The target is TsaE, a tRNA threonylcarbamoyladenosine biosynthesis protein from Bacillota. The binding site comprises an exposed strand, the loops around it and a neighboring helical patch, and the binder is a 63-residue miniprotein. All structures here are predicted, and every outcome rests on computation rather than on measured affinity.

Target sequence: MAKTLHFDAGLLVLTSISTEQTMAFGRWLASHLIADDIVCLDGDLGAGKTVLTRGLAEGLGSQGPVSSPTFTLMIEHPAKPGGLALFHFDAYRLSDSGSFCEIGLDEYFTQKGVSVIEWGEVIADILPPQTLYILLLQQDLNQSDSRRIEITWPGCPDRLATLIRRLKEDDPC

Starting binder: ESRLRISVRRLKRGGRDIVVVYVVWDDGNSRWRFIFLFDPDDEADFARYLRERLRPYLRFRRR

Predicted starting complex, target first:
């Protein structure tokens, strides 16, 4: 089982080979997030977005459980003691960012939790510059649970550099 | 103790009606907020779903 790291200017690429590794990466990533951080999380249906979000919630110290069932646009998971709240959005059912804003969903971005937006591409045009972008790609040709994880943080290049350095040192999987 | 508030808002988007439901639940220690969206034709399905989805949170009553 191999984990591949690829580092270009502004891009981090790694592979997770199991649900457990995706969860562990989420927990580790959460330790580098702070209040009002925003994560835009994209990938095909079944690519592991909610699995990664569960890992993030655990690492943030948010109350669970995390799921993204039918009809749901947003769930606020309050913080455990010492933790951070998670604002978990699923934009799949929305047609555009105008709907997102009219419903008032963007107001949660500044309420001192971490926002994770599954299907965030639907509202990409309104995401703040400091947004962390994650793309999950399923690799059916190799293993059913294998995922390629692509990460950019264009408005926070120093934070991405720190993340890359810590990933090499911590080896979260 | 625990408190549940529900608000409903109806919107038109792209010529379609949608219903947005805002739920705030305070379990005495923490505030949970939920926002749901459904097509009006799915109201019965949503009502069933909401009851089941919130059942764990609605069972926190005390004697």
């Amino acid at each position: 089982m191999a984990k591949t790291l690829h580092f270009d200017a502004g891009l981090l690429v790694l592979t997770s080979i199991s649900t457990e590794q995706t969860m562990a990466f989420g927990r580790w990533l959460a330790s580098h997030l702070i209040a009002d951080d925003i994560v835009c999380l994209d990938g095909d249906l079944g690519a592991g977005k909610t699995v990664l979000t569960r890992g993030l919630a655990e690492g943030l110290g948010s109350q669970g459980p995390v799921s993204s069932p039918t009809f749901t646009l947003m769930i606020e998971h309050p913080a455990k003691p010492g933790g951070l709240a998670l604002f978990h959005f699923d934009a799949y059912r929305l047609s555009d960012s105008g709907s997102f804003c009219e419903i008032g969903l963007d107001e949660y971005f500044t309420q001192k939790g971490v926002s994770v937006i599954e299907w965030g591409e639907v509202i990409a045009d309104i995401l703040p510059p400091q947004t962390l972008y994650i793309l999950l790609l399923q690799q059916d040709l190799n293993q059913s649970d294998s995922r390629r994880i692509e990460i950019t943080w264009p408005g926070c290049p120093d934070r991405l550099a720190t993340l890359i350095r810590r990933l090499k040192e911590d080896d979260p999987c | 103790e625990s408190r549940l508030r529900i608000s409903v808002r109806r919107l038109k988007r792209g010529g379609r009606d949608i219903v947005v439901v805002y739920v705030v639940w305070d379990d005495g220690n923490s505030r949970w907020r939920f926002i749901f969206l459904f097509d009006p034709d799915d109201e019965a399905d949503f009502a069933r779903y909401l009851r089941e989805r919130l059942r764990p949170y609605l069972r926190f009553r005390r004697r």

Each mutant is compared with the parent sequence, the best design up to that point. Mutations are always in the binder, and the residues they contact belong to the target.

Q: What happens on changing arginine 33 to asparagine and isoleucine 35 to leucine?

A: Computed binding goes down sharply. Both positions lie on the binder's third strand, which pairs with the target's strand, and both keep their backbone hydrogen bonds. The short Asn33 still hydrogen-bonds to Glu76 but gives up the salt bridge and the contacts with Tyr108 and Gln111. Leu35 stops packing against Leu73 and Tyr108, and the binder's Arg31 loses its salt bridge to Glu76. Strand pairing alone seems insufficient.

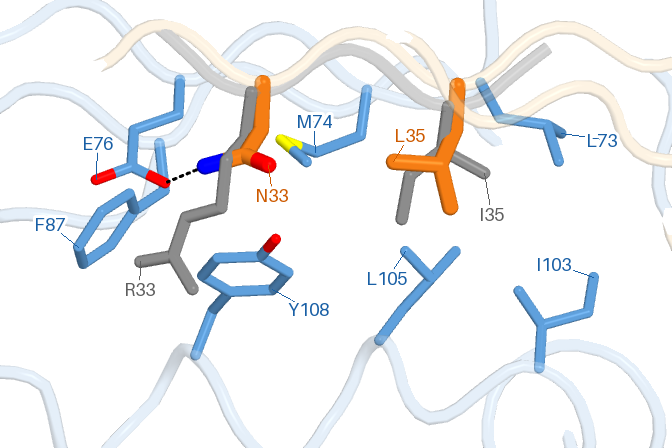
Arginine 33 to asparagine and isoleucine 35 to leucine near target Leu73, Met74, Glu76 and Tyr108, with old side chains gray, new ones orange and target residues blue. The close-ups each come from a single predicted structure, whose polar contacts are dashed; the text counts only contacts that most of the models share.

Q: How does the binder fare with arginine 13 to leucine and phenylalanine 46 to tryptophan?

A: Computed binding holds steady. On the first strand, Leu13 trades a hydrogen bond to Ser99 and a salt bridge to Glu102 for packing against both and Ile103, perhaps an even exchange. In the binder's helix, Trp46 loses touch with Phe71.

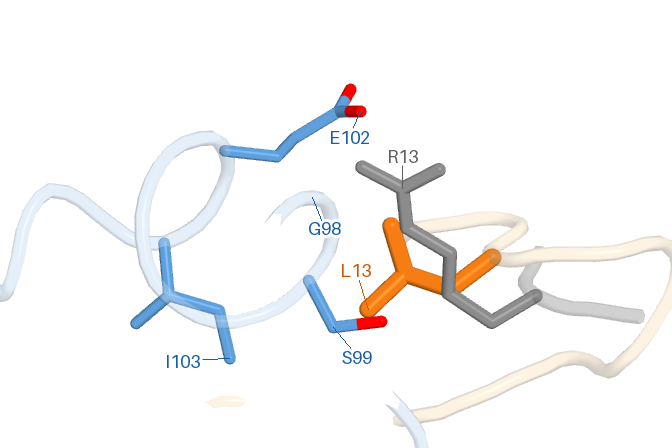
Arginine 13 to leucine beside target Ser99, Glu102 and Ile103.

Q: What follows from tyrosine 22 to phenylalanine and isoleucine 35 to glutamine?

A: There is little change in computed binding. Tyr22, on the second strand, packs against Ile103 and hydrogen-bonds to its backbone; Phe22 does neither. Gln35 still packs against Met74 and Leu105 and adds a hydrogen bond to Tyr108, which may compensate.

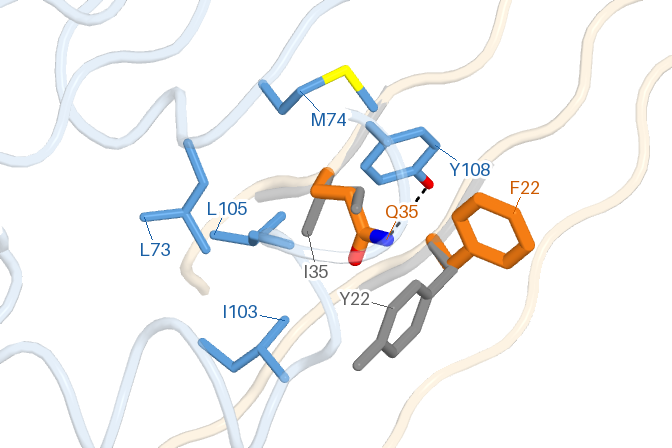
Tyrosine 22 to phenylalanine and isoleucine 35 to glutamine near target Met74, Ile103, Leu105 and Tyr108.

Q: What if tyrosine 22 to phenylalanine comes with arginine 33 to lysine?

A: Computed binding goes down. Phe22 packs against Ile103 but lacks the hydroxyl for the hydrogen bond. Lys33, although positive, makes no salt bridge with Glu76 and misses Tyr108 and Gln111, while the binder's Ile35 loses Leu105 and Tyr108. Lysine may be a poor substitute for arginine's broad, flat tip here.

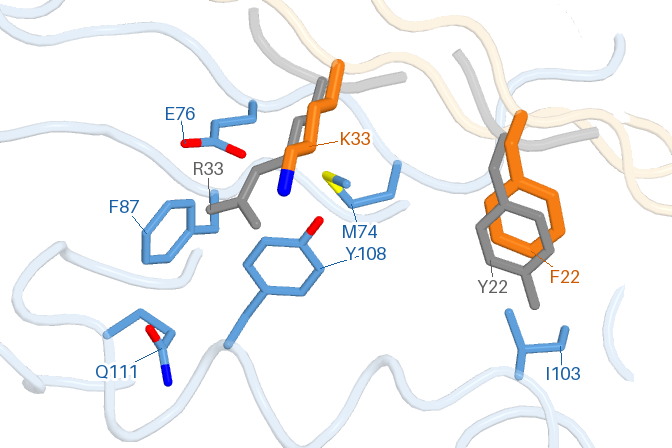
Tyrosine 22 to phenylalanine and arginine 33 to lysine near target Glu76, Ile103, Tyr108 and Gln111.

Q: What do arginine 9 to glutamate and arginine 33 to lysine do?

A: This mutant also lowers computed binding. Arg9, on the first strand, holds Glu102 by a salt bridge and a backbone hydrogen bond. Glu9 makes no lasting contact, as expected of like charges. Lys33 hydrogen-bonds to Tyr108 but again forms no salt bridge, so either mutation could be responsible.

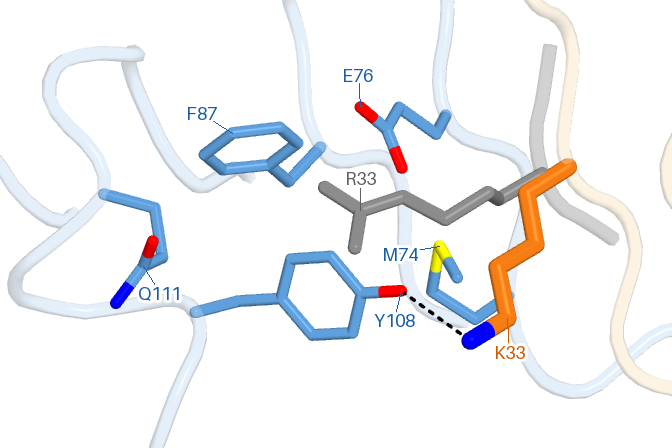
Arginine 33 to lysine near target Glu76, Tyr108 and Gln111.

Q: What is the effect of phenylalanine 36 to leucine and aspartate 42 to tyrosine?

A: Computed binding stays level. On the third strand, Leu36 keeps Thr72 but lets go of Phe71, as do the binder's Phe38 and Phe46. Loop position 42 goes from grazing Phe71 to no stable contact. New contacts from the helix to Thr70 and Pro65 may offset these losses.

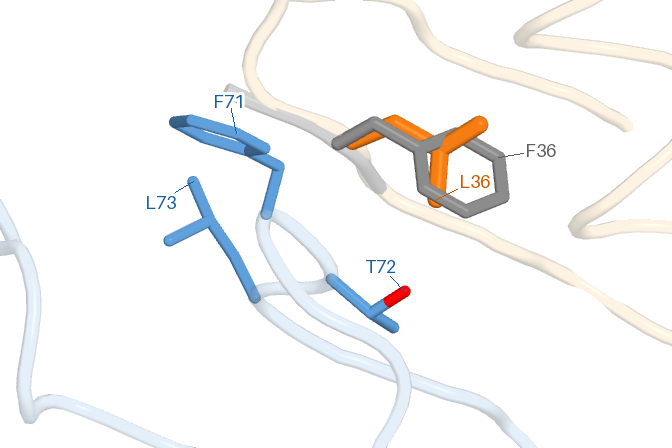
Phenylalanine 36 to leucine beside target Phe71 and Thr72.

Q: How about isoleucine 35 to valine with phenylalanine 36 to tryptophan?

A: Computed binding goes up, and this mutant becomes the parent sequence. Val35, whose branched shape suits a strand, loses Tyr108 but keeps Leu73, Met74 and Leu105. Trp36 leaves Phe71 and adds a hydrogen bond to Thr72, something its ring nitrogen allows. The binder's Arg53 now bonds to the Thr70 backbone and Tyr57 packs against Pro65. Both contacts also arose in mutants that gained nothing, so the new side chains probably contribute, though their shares are unknown.

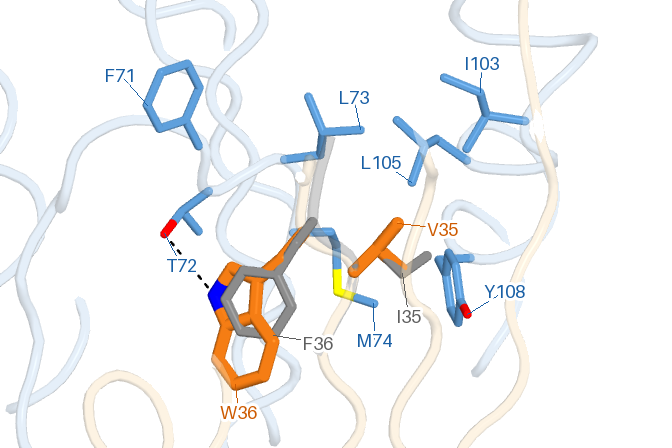
Isoleucine 35 to valine and phenylalanine 36 to tryptophan near target Thr72, Leu73, Met74 and Leu105.

Q: What comes of arginine 13 to tyrosine and phenylalanine 60 to glutamate?

A: Computed binding barely moves. Position 13, which in this parent bonds to the Arg93 backbone, switches to that of Ser95. In the helix, Glu60 abandons the packing against Pro65, but the binder's Tyr57 gains a hydrogen bond to that proline's backbone, possibly making up the difference.

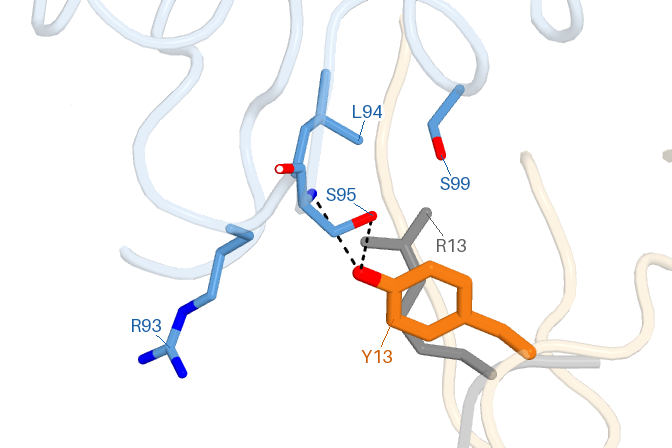
Arginine 13 to tyrosine near target Arg93 and Ser95.

Q: What happens with valine 20 to methionine and arginine 53 to aspartate?

A: Computed binding goes down a long way. Met20, on the second strand, still packs against Ile103, and Asp53 actually gains contacts along the loop from Pro69 to Thr72. However, the binder's Arg9 loses its salt bridge to Glu102 and Tyr22 its hydrogen bond to Ile103. Gains at one end may come at the expense of the other.

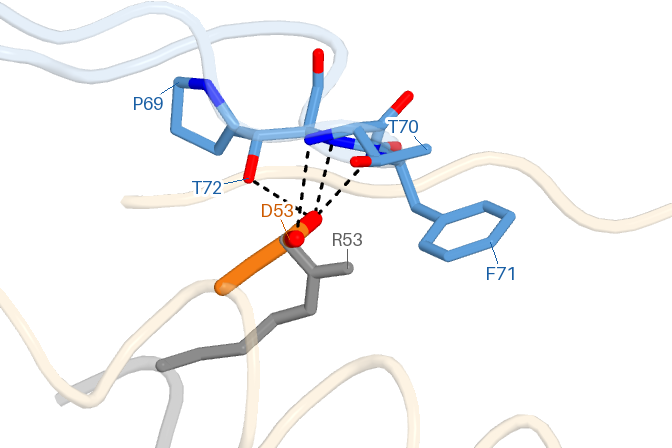
Arginine 53 to aspartate beside target Pro69, Thr70, Phe71 and Thr72.

Q: How does the design respond to arginine 9 to lysine and arginine 33 to asparagine?

A: Computed binding is essentially unchanged. Lys9 keeps only the hydrogen bond to the Glu102 backbone, while Asn33 bonds to Glu76 and packs against Tyr108. The salt bridges to both glutamates vanish, so the contacts do not readily explain this tolerance. Asn33 is evidently not always costly, which suggests that Leu35 or the combination drove the earlier drop.

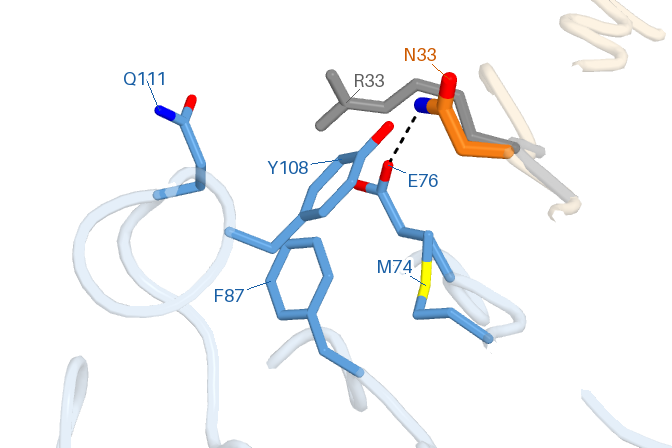
Arginine 33 to asparagine near target Glu76 and Tyr108.

Q: What results from tyrosine 22 to leucine and aspartate 42 to methionine?

A: The result is a large fall in computed binding. Leu22 loses both the packing and the hydrogen bond at Ile103 and only brushes Tyr108, and the binder's Arg9 loses its salt bridge. Met42 gains packing against Phe71, apparently too little to compensate.

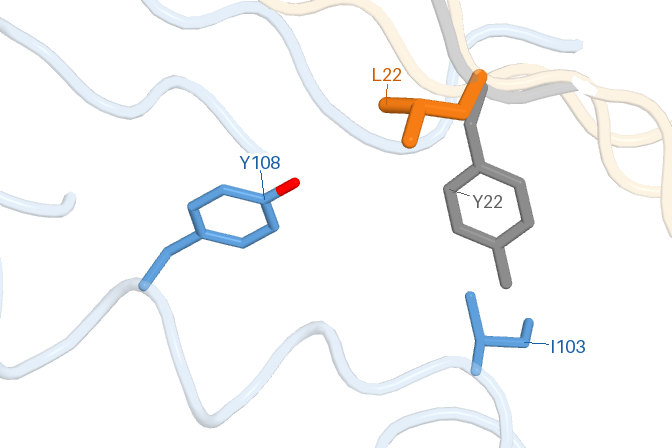
Tyrosine 22 to leucine near target Ile103 and Tyr108.

Q: And tyrosine 22 to leucine with tyrosine 57 to histidine?

A: Again computed binding goes down steeply. Leu22 and Arg9 suffer the same losses, and the smaller, more polar His57 no longer rests on Pro65 and Ile75. Leu22 is the shared suspect, though it is never tested alone.

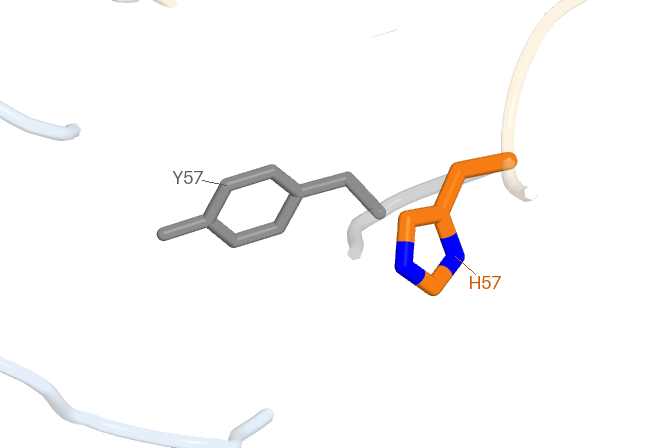
Tyrosine 57 to histidine, with the old binder laid onto the new pose and no target residue close enough to draw.

Q: What is the outcome of arginine 31 to glutamate and tyrosine 57 to phenylalanine?

A: Computed binding remains about the same. On the third strand, Glu31 forfeits the salt bridge to Glu76. Phe57 preserves the packing against Pro65 and Ile75, suggesting that this contact needs no hydroxyl.

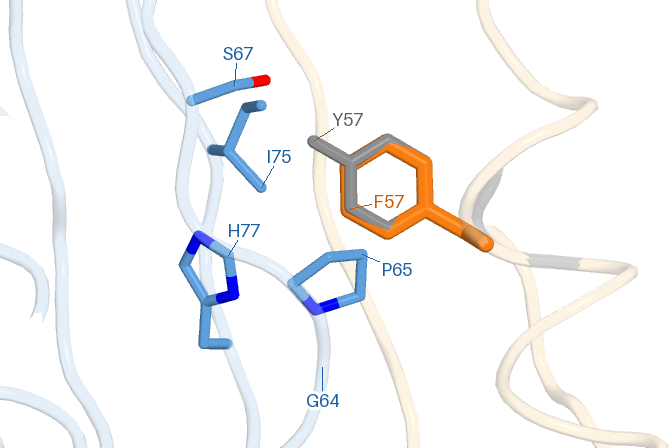
Tyrosine 57 to phenylalanine near target Pro65 and Ile75.

Q: What do phenylalanine 34 to serine and phenylalanine 60 to tyrosine bring?

A: Down goes computed binding. Phe34, on the third strand, covers the hydrophobic Ile75, which the small, polar Ser34 hardly reaches. Tyr60 makes no lasting contact, and the binder's Arg9 and Arg31 lose their salt bridges. Uncovering Ile75 is a plausible cause.

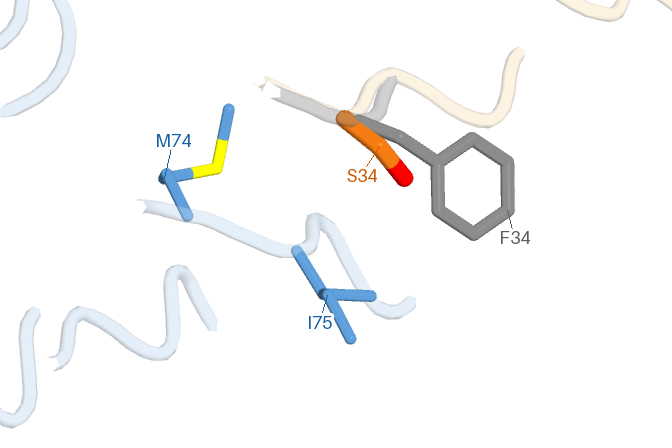
Phenylalanine 34 to serine beside target Met74 and Ile75.

Q: What about tyrosine 22 to isoleucine and tyrosine 49 to valine?

A: Computed binding shows no real shift. Ile22 loses Ile103, Val49 in the helix gives up a faint touch on Phe71, and the binder's Arg9 loses its salt bridge. Similar losses accompanied the steep falls with Leu22, so the contacts do not explain why isoleucine is tolerated.

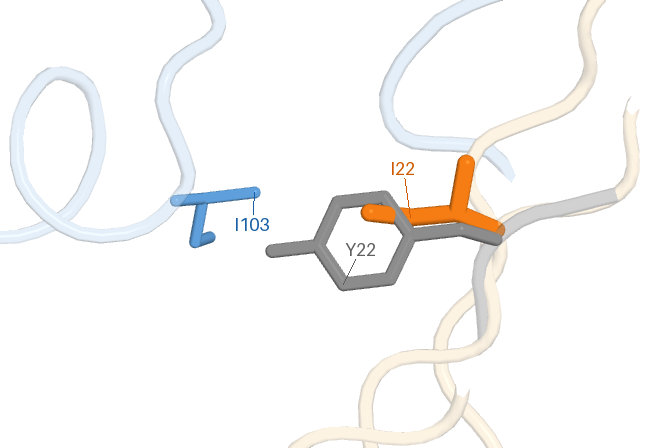
Tyrosine 22 to isoleucine near target Ile103.

Q: What happens on combining tyrosine 57 to phenylalanine with phenylalanine 60 to tyrosine?

A: Computed binding goes up, and the mutant becomes the parent sequence. Phe57 stays on Pro65 and Ile75, while Tyr60 spreads from Pro65 to Gln63 and Gly64, where the absence of a side chain lets a flat ring lie close. The binder's Trp32 also reaches Gly64, although Arg31 loses its salt bridge. Neither mutation brought a gain with its earlier partner, so the benefit may depend on the pairing.

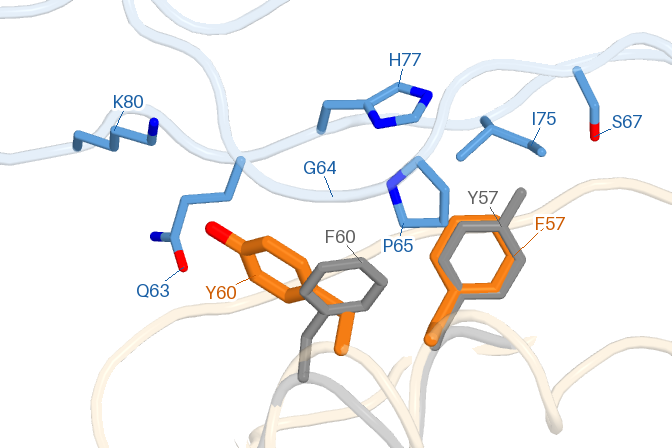
Tyrosine 57 to phenylalanine and phenylalanine 60 to tyrosine near target Gln63, Gly64, Pro65 and Ile75.

This mutant is the best overall. It carries Val35, Trp36, Phe57 and Tyr60, its interface is confidently modelled, and its computed binding is far above that of the starting binder.

Final binder: ESRLRISVRRLKRGGRDIVVVYVVWDDGNSRWRFVWLFDPDDEADFARYLRERLRPFLRYRRR

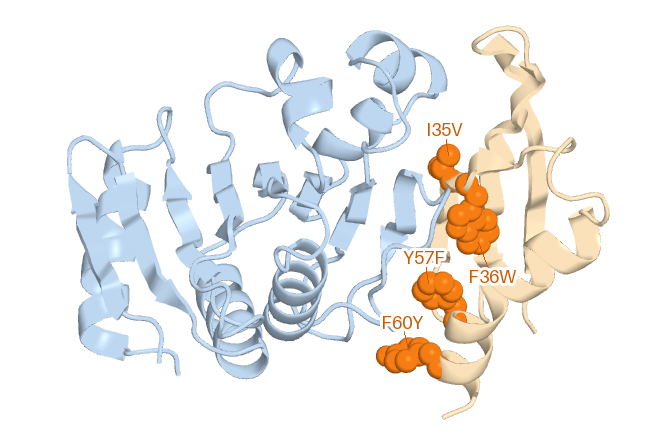
The whole final complex, with the target pale blue, the binder pale orange and side chains that differ from the start as orange spheres.

The predictions favor a binder whose residues 33 to 37 pair, backbone to backbone, with the target from Phe71 to Glu76. Along that strand they favor arginine at 33 for Glu76, Tyr108 and Gln111, an aromatic at 34 over Ile75, valine at 35 against Leu73, Met74 and Leu105, and tryptophan at 36 for Thr72. On one flank, aromatic rings at 32, 57 and 60 cover the loop from Gln63 to Pro65. On the other, the binder's Arg9 meets Glu102 while Val20 and Tyr22 hold Ile103, though Arg9 and Tyr22 can sometimes be replaced. Positions 13, 31, 46 and 49 appear more forgiving.

Because the mutations come in pairs, the cautions are inferences. The predictions argue most consistently against leucine at 22 and lysine at 33, and on thinner evidence against glutamate at 9, serine at 34, leucine at 35, histidine at 57, and methionine at 20 combined with aspartate at 53.